# Mutating a minibinder against an actinomycete cupin

The target is a cupin from Actinomycetes, possibly one domain of a larger protein: MGSRTGSIYVNPVTQERAVVLVSSADSGGELVRAELWAPPGARVAAPHTHPRQSERFEVRQGRLGVRYGSDTGVLDVGGAVEVPPGTVHDWWTHGDEPARVLVEVRPALRFEEAIVTLWGLAAAGRTNPRGMPGPLQLALLSHEWDDTIRFVSPPRPVQQLMHRVLGPVARRRGLRGAYPELEQRILIGRLGEPLTLRGPAPAGT

The starting binder is a helical protein of 75 residues: VSDYFDDISDEELEQLQKFLNALSDDDIELLVEQFEKEHGDDADVEDFLKFLFKLAKKFDRDDKGFFERLRRFLR

Here is the predicted structure of the unmutated complex.
Amino acid sequence: MGSRTGSIYVNPVTQERAVVLVSSADSGGELVRAELWAPPGARVAAPHTHPRQSERFEVRQGRLGVRYGSDTGVLDVGGAVEVPPGTVHDWWTHGDEPARVLVEVRPALRFEEAIVTLWGLAAAGRTNPRGMPGPLQLALLSHEWDDTIRFVSPPRPVQQLMHRVLGPVARRRGLRGAYPELEQRILIGRLGEPLTLRGPAPAGT
Amino acid sequence: VSDYFDDISDEELEQLQKFLNALSDDDIELLVEQFEKEHGDDADVEDFLKFLFKLAKKFDRDDKGFFERLRRFLR
Repeated sequence: MGSRTGSIYVNPVTQERAVVLVSSADSGGELVRAELWAPPGARVAAPHTHPRQSERFEVRQGRLGVRYGSDTGVLDVGGAVEVPPGTVHDWWTHGDEPARVLVEVRPALRFEEAIVTLWGLAAAGRTNPRGMPGPLQLALLSHEWDDTIRFVSPPRPVQQLMHRVLGPVARRRGLRGAYPELEQRILIGRLGEPLTLRGPAPAGT
Repeated sequence: VSDYFDDISDEELEQLQKFLNALSDDDIELLVEQFEKEHGDDADVEDFLKFLFKLAKKFDRDDKGFFERLRRFLR
């Protein structure tokens, strides 16, 4: 069993939850599979591509809006889409009910570590209200994630320049490209154990 | 689709690279501190790049003495 299979995470900024069903470690890097619980109003942090991976979404509850390439649609329960490598995409919870979505990324590469880092930074108070870190931190992350997650904007040569220039300053401030230790800030339980009662926050929390 | 992506020419990228390559890590840190002062905690990459391009254009027009004046401005 891999180190993260069965883990249940929360992003305290976006109120998303995820259950790791198959960790990268358990699949030998062939895939990562998770079940995402996304509250009403949730949306992926930014449009992006996976340059060397496919990503599959299958709706288990609620409805998920997906835009990929030139296509836009809403998936109902049992609906699924597979986004090919290099395809710009984003998603959102559709309607006023939460969505539960099976997400599978093949191969895993750094996807699992990237999510742990991003949600960990949110839990550490180091992101904006949409769950994105600032320019110094993002310069290190975009470099670390280059084979896995590429944001659409700014253009890749600019992102590379920002890493080259901002990287030394970011590192002097103690910033890193990965924060596996922040997993503890987002972990709320494991499958086969009593779950914490940290569902979606009520309105106004 | 980013409007910022459509606005960056090869010439602008070269200006930015030339400007940034002339700065030390200490100078870059001062630029970041000034940017943070002006934009607060909600700063994003696009705002930061606009800030840098503004300075890069000034540098390209008067690169002698610009570096010394920039350091005085930032301190």

The site centers on a helical stretch of the target, where V158, L161, M162, V165, L166 and V169 form a nonpolar surface flanked by R164, R172 and R173. Target P135, L136, P154 and P155 lie alongside. All structures and binding effects described here are predicted by computation, not measured.

Each round mutates the template, the best binder so far, and is compared with it. Residues numbered above 75 belong to the target, and lower numbers to the binder unless stated otherwise.

## Round 1: D25P, I28V, E29P, D42E

The variant with D25P, I28V, E29P and D42E underperforms badly in silico. The model cannot place it reliably, so its contacts are unknown. In the template, E29 touches V169 and forms salt bridges with R172 and R173. Proline removes that charge and lacks a backbone NH, so it may also distort helix 2, though no single mutation can be blamed.

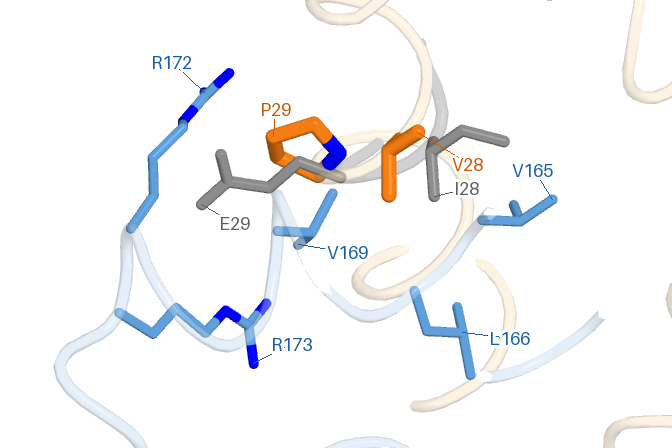
I28V and E29P laid onto the template's pose near target V165, V169, R172 and R173, with old side chains gray, new ones orange and target residues blue. These views use one predicted model apiece and draw its polar contacts as dashes; a bond that most other predictions lack is treated as absent in the text.

## Round 2: L20V, D26S, F35M, L49V

Together, L20V, D26S, F35M and L49V make the binder less likely to bind, by the model. The shorter valines give up L161 (position 20) and P154 (position 49), and S26 loses the salt bridge to R172. M35 settles against P135, apparently too small a gain to compensate.

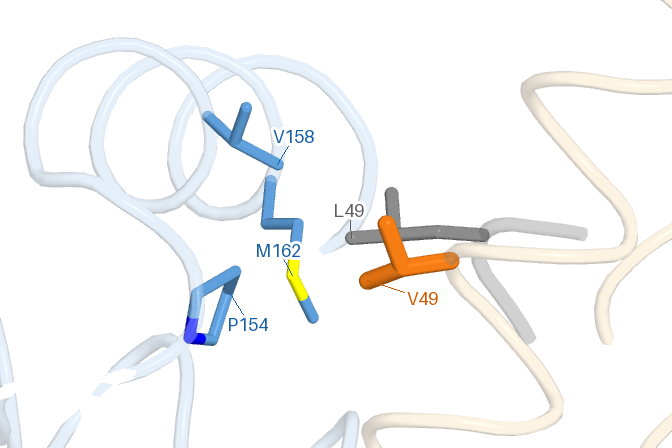
L49V beside target P154, V158 and M162.

## Round 3: V45M

V45M is favored by the calculation and becomes the template. In helix 3, valine touches P135 and L138, whereas methionine keeps P135 and trades L138 for M162. Its longer, flexible side chain probably fills the space between two nonpolar parts of the target. Because it is the only mutation, it earns the credit.

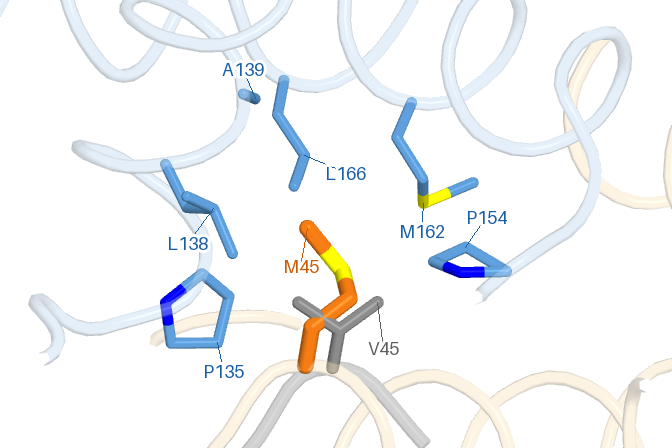
V45M among target P135, L138, A139, P154, M162 and L166.

## Round 4: F5V, I28V, D44S, K50E

Combining F5V, I28V, D44S and K50E leaves the prediction about level, and the template stays. V5 lets go of P154 and S44 loses a salt bridge to R130, while V28 still reaches V165 and V169. Position 50 has no lasting contact either way. New contacts from Y4, I8 and F35 may offset the losses.

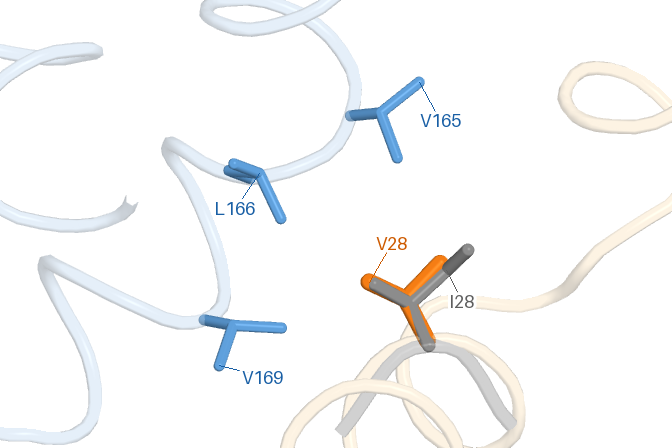
I28V next to target V165, L166 and V169.

## Round 5: Q17M, D25L, D26E, E29W

The calculation strongly disfavors Q17M, D25L, D26E and E29W as a set. M17 adds P157 and V158 to its L161 contact, but L25 only grazes the target and E26 drops the bridge to R172. W29 lies against V169 and R172 but cannot replace glutamate's salt bridges. Lost charge pairing is a plausible cause, along with L16 leaving L161 and I28 leaving V169.

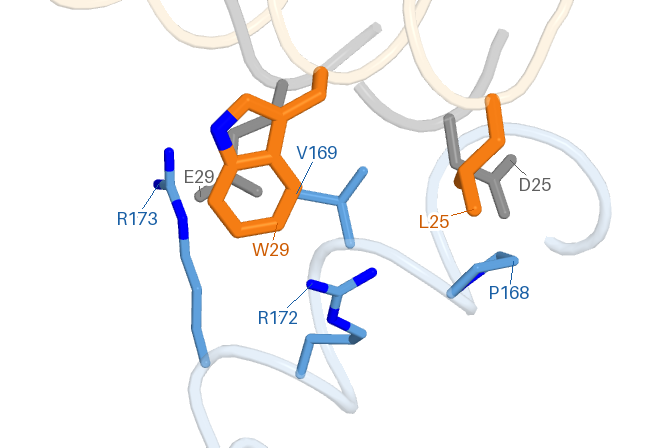
E29W and D25L near target P168, V169, R172 and R173.

## Round 6: L20F

L20F performs much like the template in silico and is not kept. The ring preserves leucine's contacts with L161 and V165 and adds M162. There is evidently room here, but an extra contact need not improve a design.

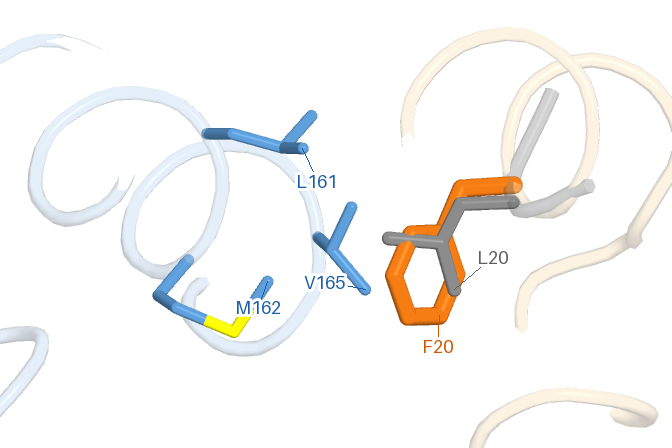
L20F beside target L161, M162 and V165.

## Round 7: L49V

With L49V alone, binding is about as likely as before, by the model, so leucine stays. Valine loses P154 but holds V158 and M162, while M45 picks up L138 and A139. This suggests that L49V does not by itself explain round 2.

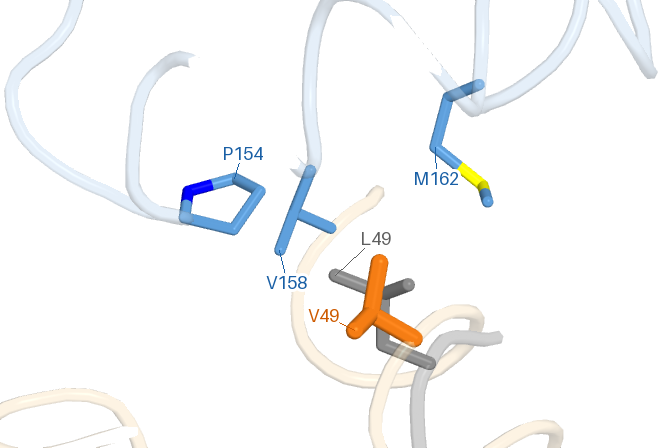
L49V facing target P154, V158 and M162.

## Round 8: L13F, Q17K, N21D, D44P

The variant carrying L13F, Q17K, N21D and D44P outperforms the template in silico, and all four mutations are carried forward. In helix 1, L13 only brushes P157, V158 and L161, whereas the larger F13 rests against all three. D21 turns a hydrogen bond with R164 into a salt bridge.

The other two changes look less helpful. K17 gives up L161 and brings a positive charge near R164, and P44 loses the bridge to R130. F13 and D21 are the likeliest sources of the gain, but neither is tested alone.

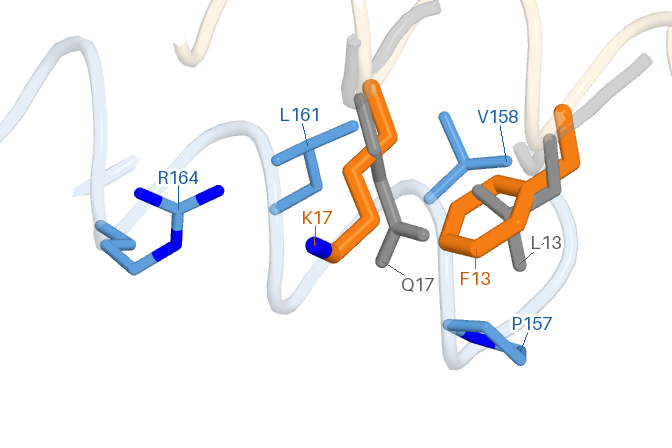
L13F and Q17K near target P157, V158, L161 and R164.

## Round 9: D42Y

The calculation is essentially indifferent to D42Y, which is set aside. Aspartate skims a target loop, while tyrosine lies along R126, T127 and N128 and gains a backbone hydrogen bond with N128. I8 meanwhile loses P155, which may cancel any benefit.

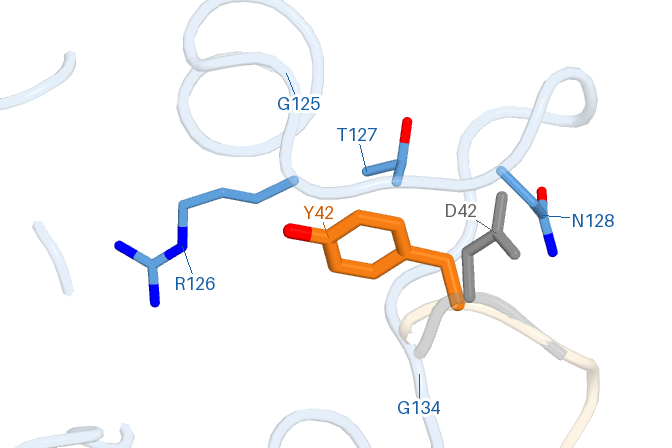
D42Y beside target G125, R126, T127, N128 and G134.

## Round 10: D6L, D26F, E29D, E36S

D6L, D26F, E29D and E36S together draw level with the template in silico, without replacing it. F26 and S36 lose their bridges to R172 and R173, respectively. D29 keeps V169 and switches its bridge from R172 to R173, and L6 gains a backbone hydrogen bond with S153. Individual salt bridges thus seem dispensable, perhaps because position 29 remains acidic.

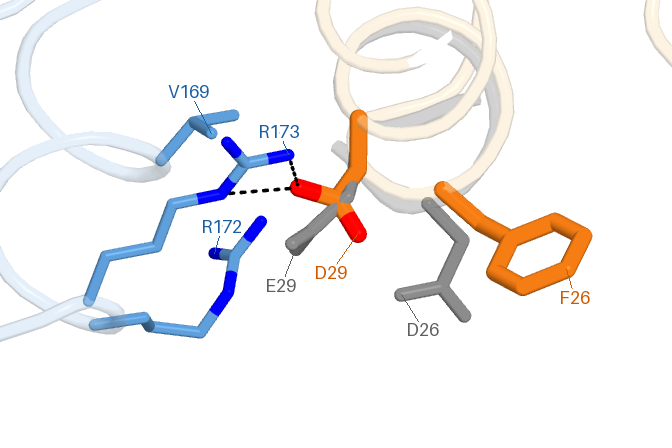
E29D and D26F near target V169, R172 and R173.

## Round 11: F5I, F13Y, D25I, I28Y

With F5I, F13Y, D25I and I28Y, the binder is less likely to bind, by the model. I5 leaves P154, Y13 loses V158, and Y28 exchanges V169 for a hydrogen bond to R164. New contacts from I25 to P168 and R172 do not rescue the variant. The tyrosines' polar hydroxyls may suit this nonpolar surface poorly, although their effect is not isolated.

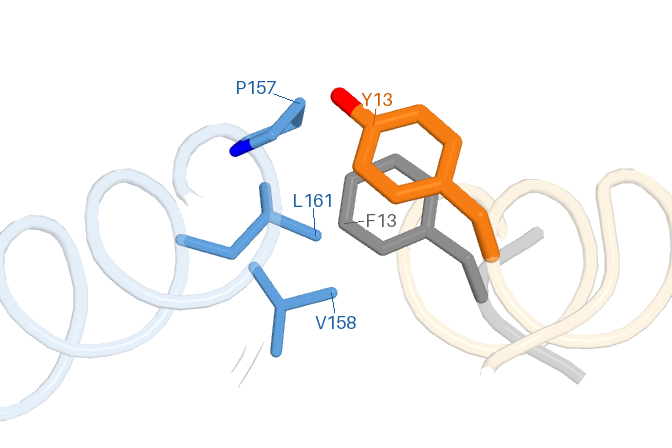
F13Y beside target P157, V158 and L161.

## Round 12: D41E

D41E makes no appreciable difference in silico, and the template stands. Both acids make only glancing contact with G134 and P135, so the extra methylene changes little.

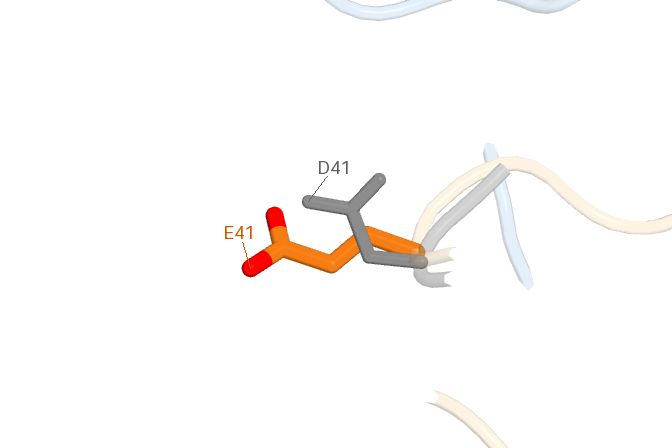
D41E, with no target residue close enough to be drawn.

## Round 13: D3N, Y4N, D25F, L49V

The set D3N, Y4N, D25F and L49V is neither favored nor disfavored by the calculation and is not adopted. Neither asparagine engages the target. F25 covers P168, V169 and R172, but D26 loses its bridge. V49 again releases P154, which M45 now reaches, so gains and losses may balance.

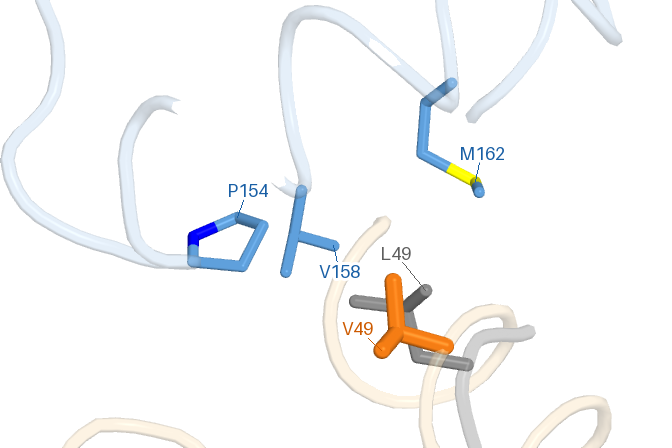
L49V with target P154, V158 and M162.

## Round 14: L16V, L20V, E33V, E36L

Introducing L16V, L20V, E33V and E36L makes binding far less likely, by the model. V16 still touches L161, and V20 both L161 and V165. V33 loses a faint contact with R173, and L36 swaps its R173 bridge for L136. The D26 bridge also disappears.

Round 10 tolerates losing both bridges, so the contacts do not fully explain the drop. Three new valines, which favor helices less than leucine or glutamate, may unsettle the binder's fold.

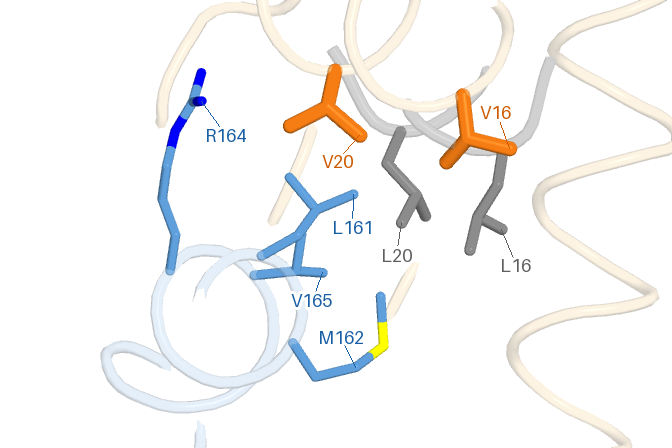
L20V and L16V near target L161, M162, R164 and V165.

## Round 15: I28V

On its own, I28V roughly matches the template in silico, and isoleucine is retained. Both side chains reach V165 and V169. This tolerance points toward the prolines as the more probable problem in round 1.

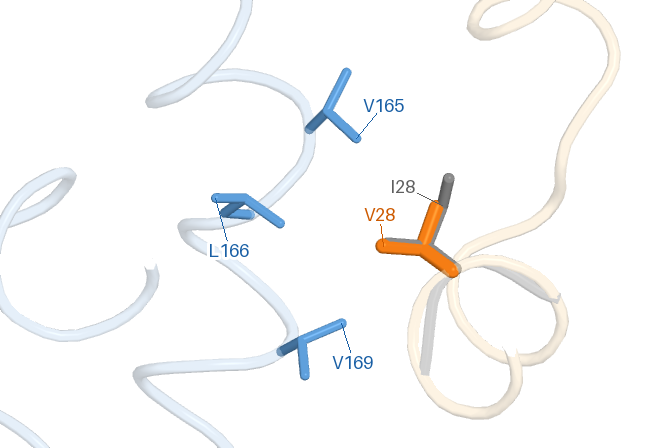
I28V facing target V165, L166 and V169.

## Round 16: D3Y, F5L, F48Y, L49Y

D3Y, F5L, F48Y and L49Y are together heavily disfavored by the calculation. Y3 finds target P47, R67, V88 and D90, away from the main site, while L5 loses P154. Y48 keeps P135, M162 and L166 but brings a hydroxyl among them, and Y49 loses M162. Polar groups in this nonpolar center may cost more than the outlying contacts repay.

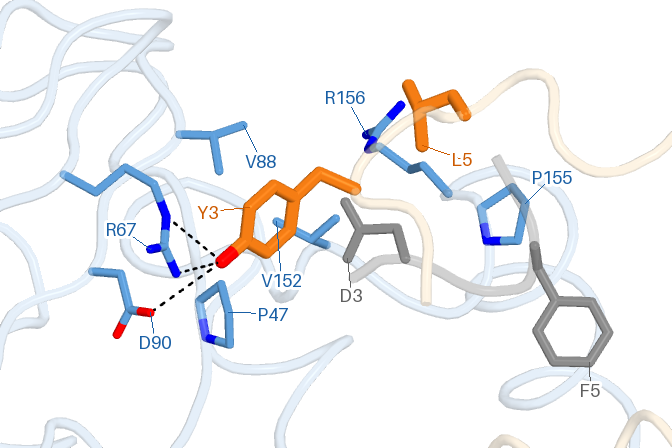
D3Y and F5L, with the old binder laid onto the new pose, near target P47, R67, V88, D90, V152, P155 and R156.

## The final design

The best design overall comes from round 8 and carries L13F, Q17K, N21D, D44P and V45M: VSDYFDDISDEEFEQLKKFLDALSDDDIELLVEQFEKEHGDDAPMEDFLKFLFKLAKKFDRDDKGFFERLRRFLR

It is far more likely to bind than the starting design, by the model, and its interface is predicted with confidence.

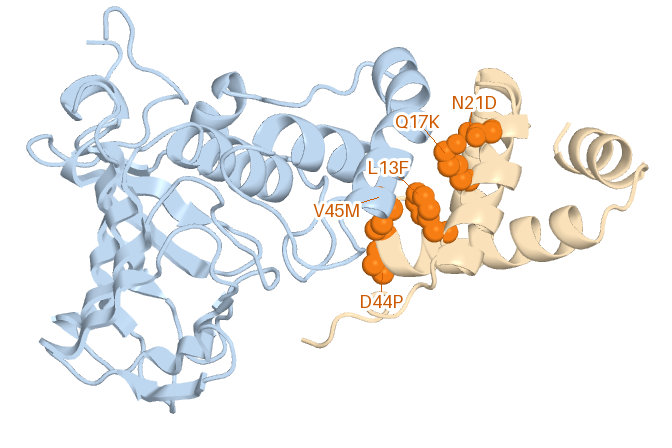
The final complex, with the target pale blue, the binder pale orange and side chains that differ from the start as orange spheres.

## What this target wants

The predictions favor a nonpolar center. Binder M45, F48, L49 and L52 gather around target M162, and methionine at 45 is the one gain traced to a single mutation. F13, L16 and L20 cover target L161, while I28 spans V165 and V169. Phenylalanine is tolerated at 20, and valine at 28 or 49.

At the rim, the favored design sets acids against the target's arginines: D21 with R164, D26 and E29 with R172, and E36 with R173. Some of these pairs can be lost, but both variants without an acid at 29 fare much worse.

The calculations also caution against prolines in helix 2, valines at 16 and 20, and tyrosines at 13, 28, 48 and 49, although each is tested only alongside other mutations. Extra contacts at the edge, such as those of Y42, bring no clear predicted benefit.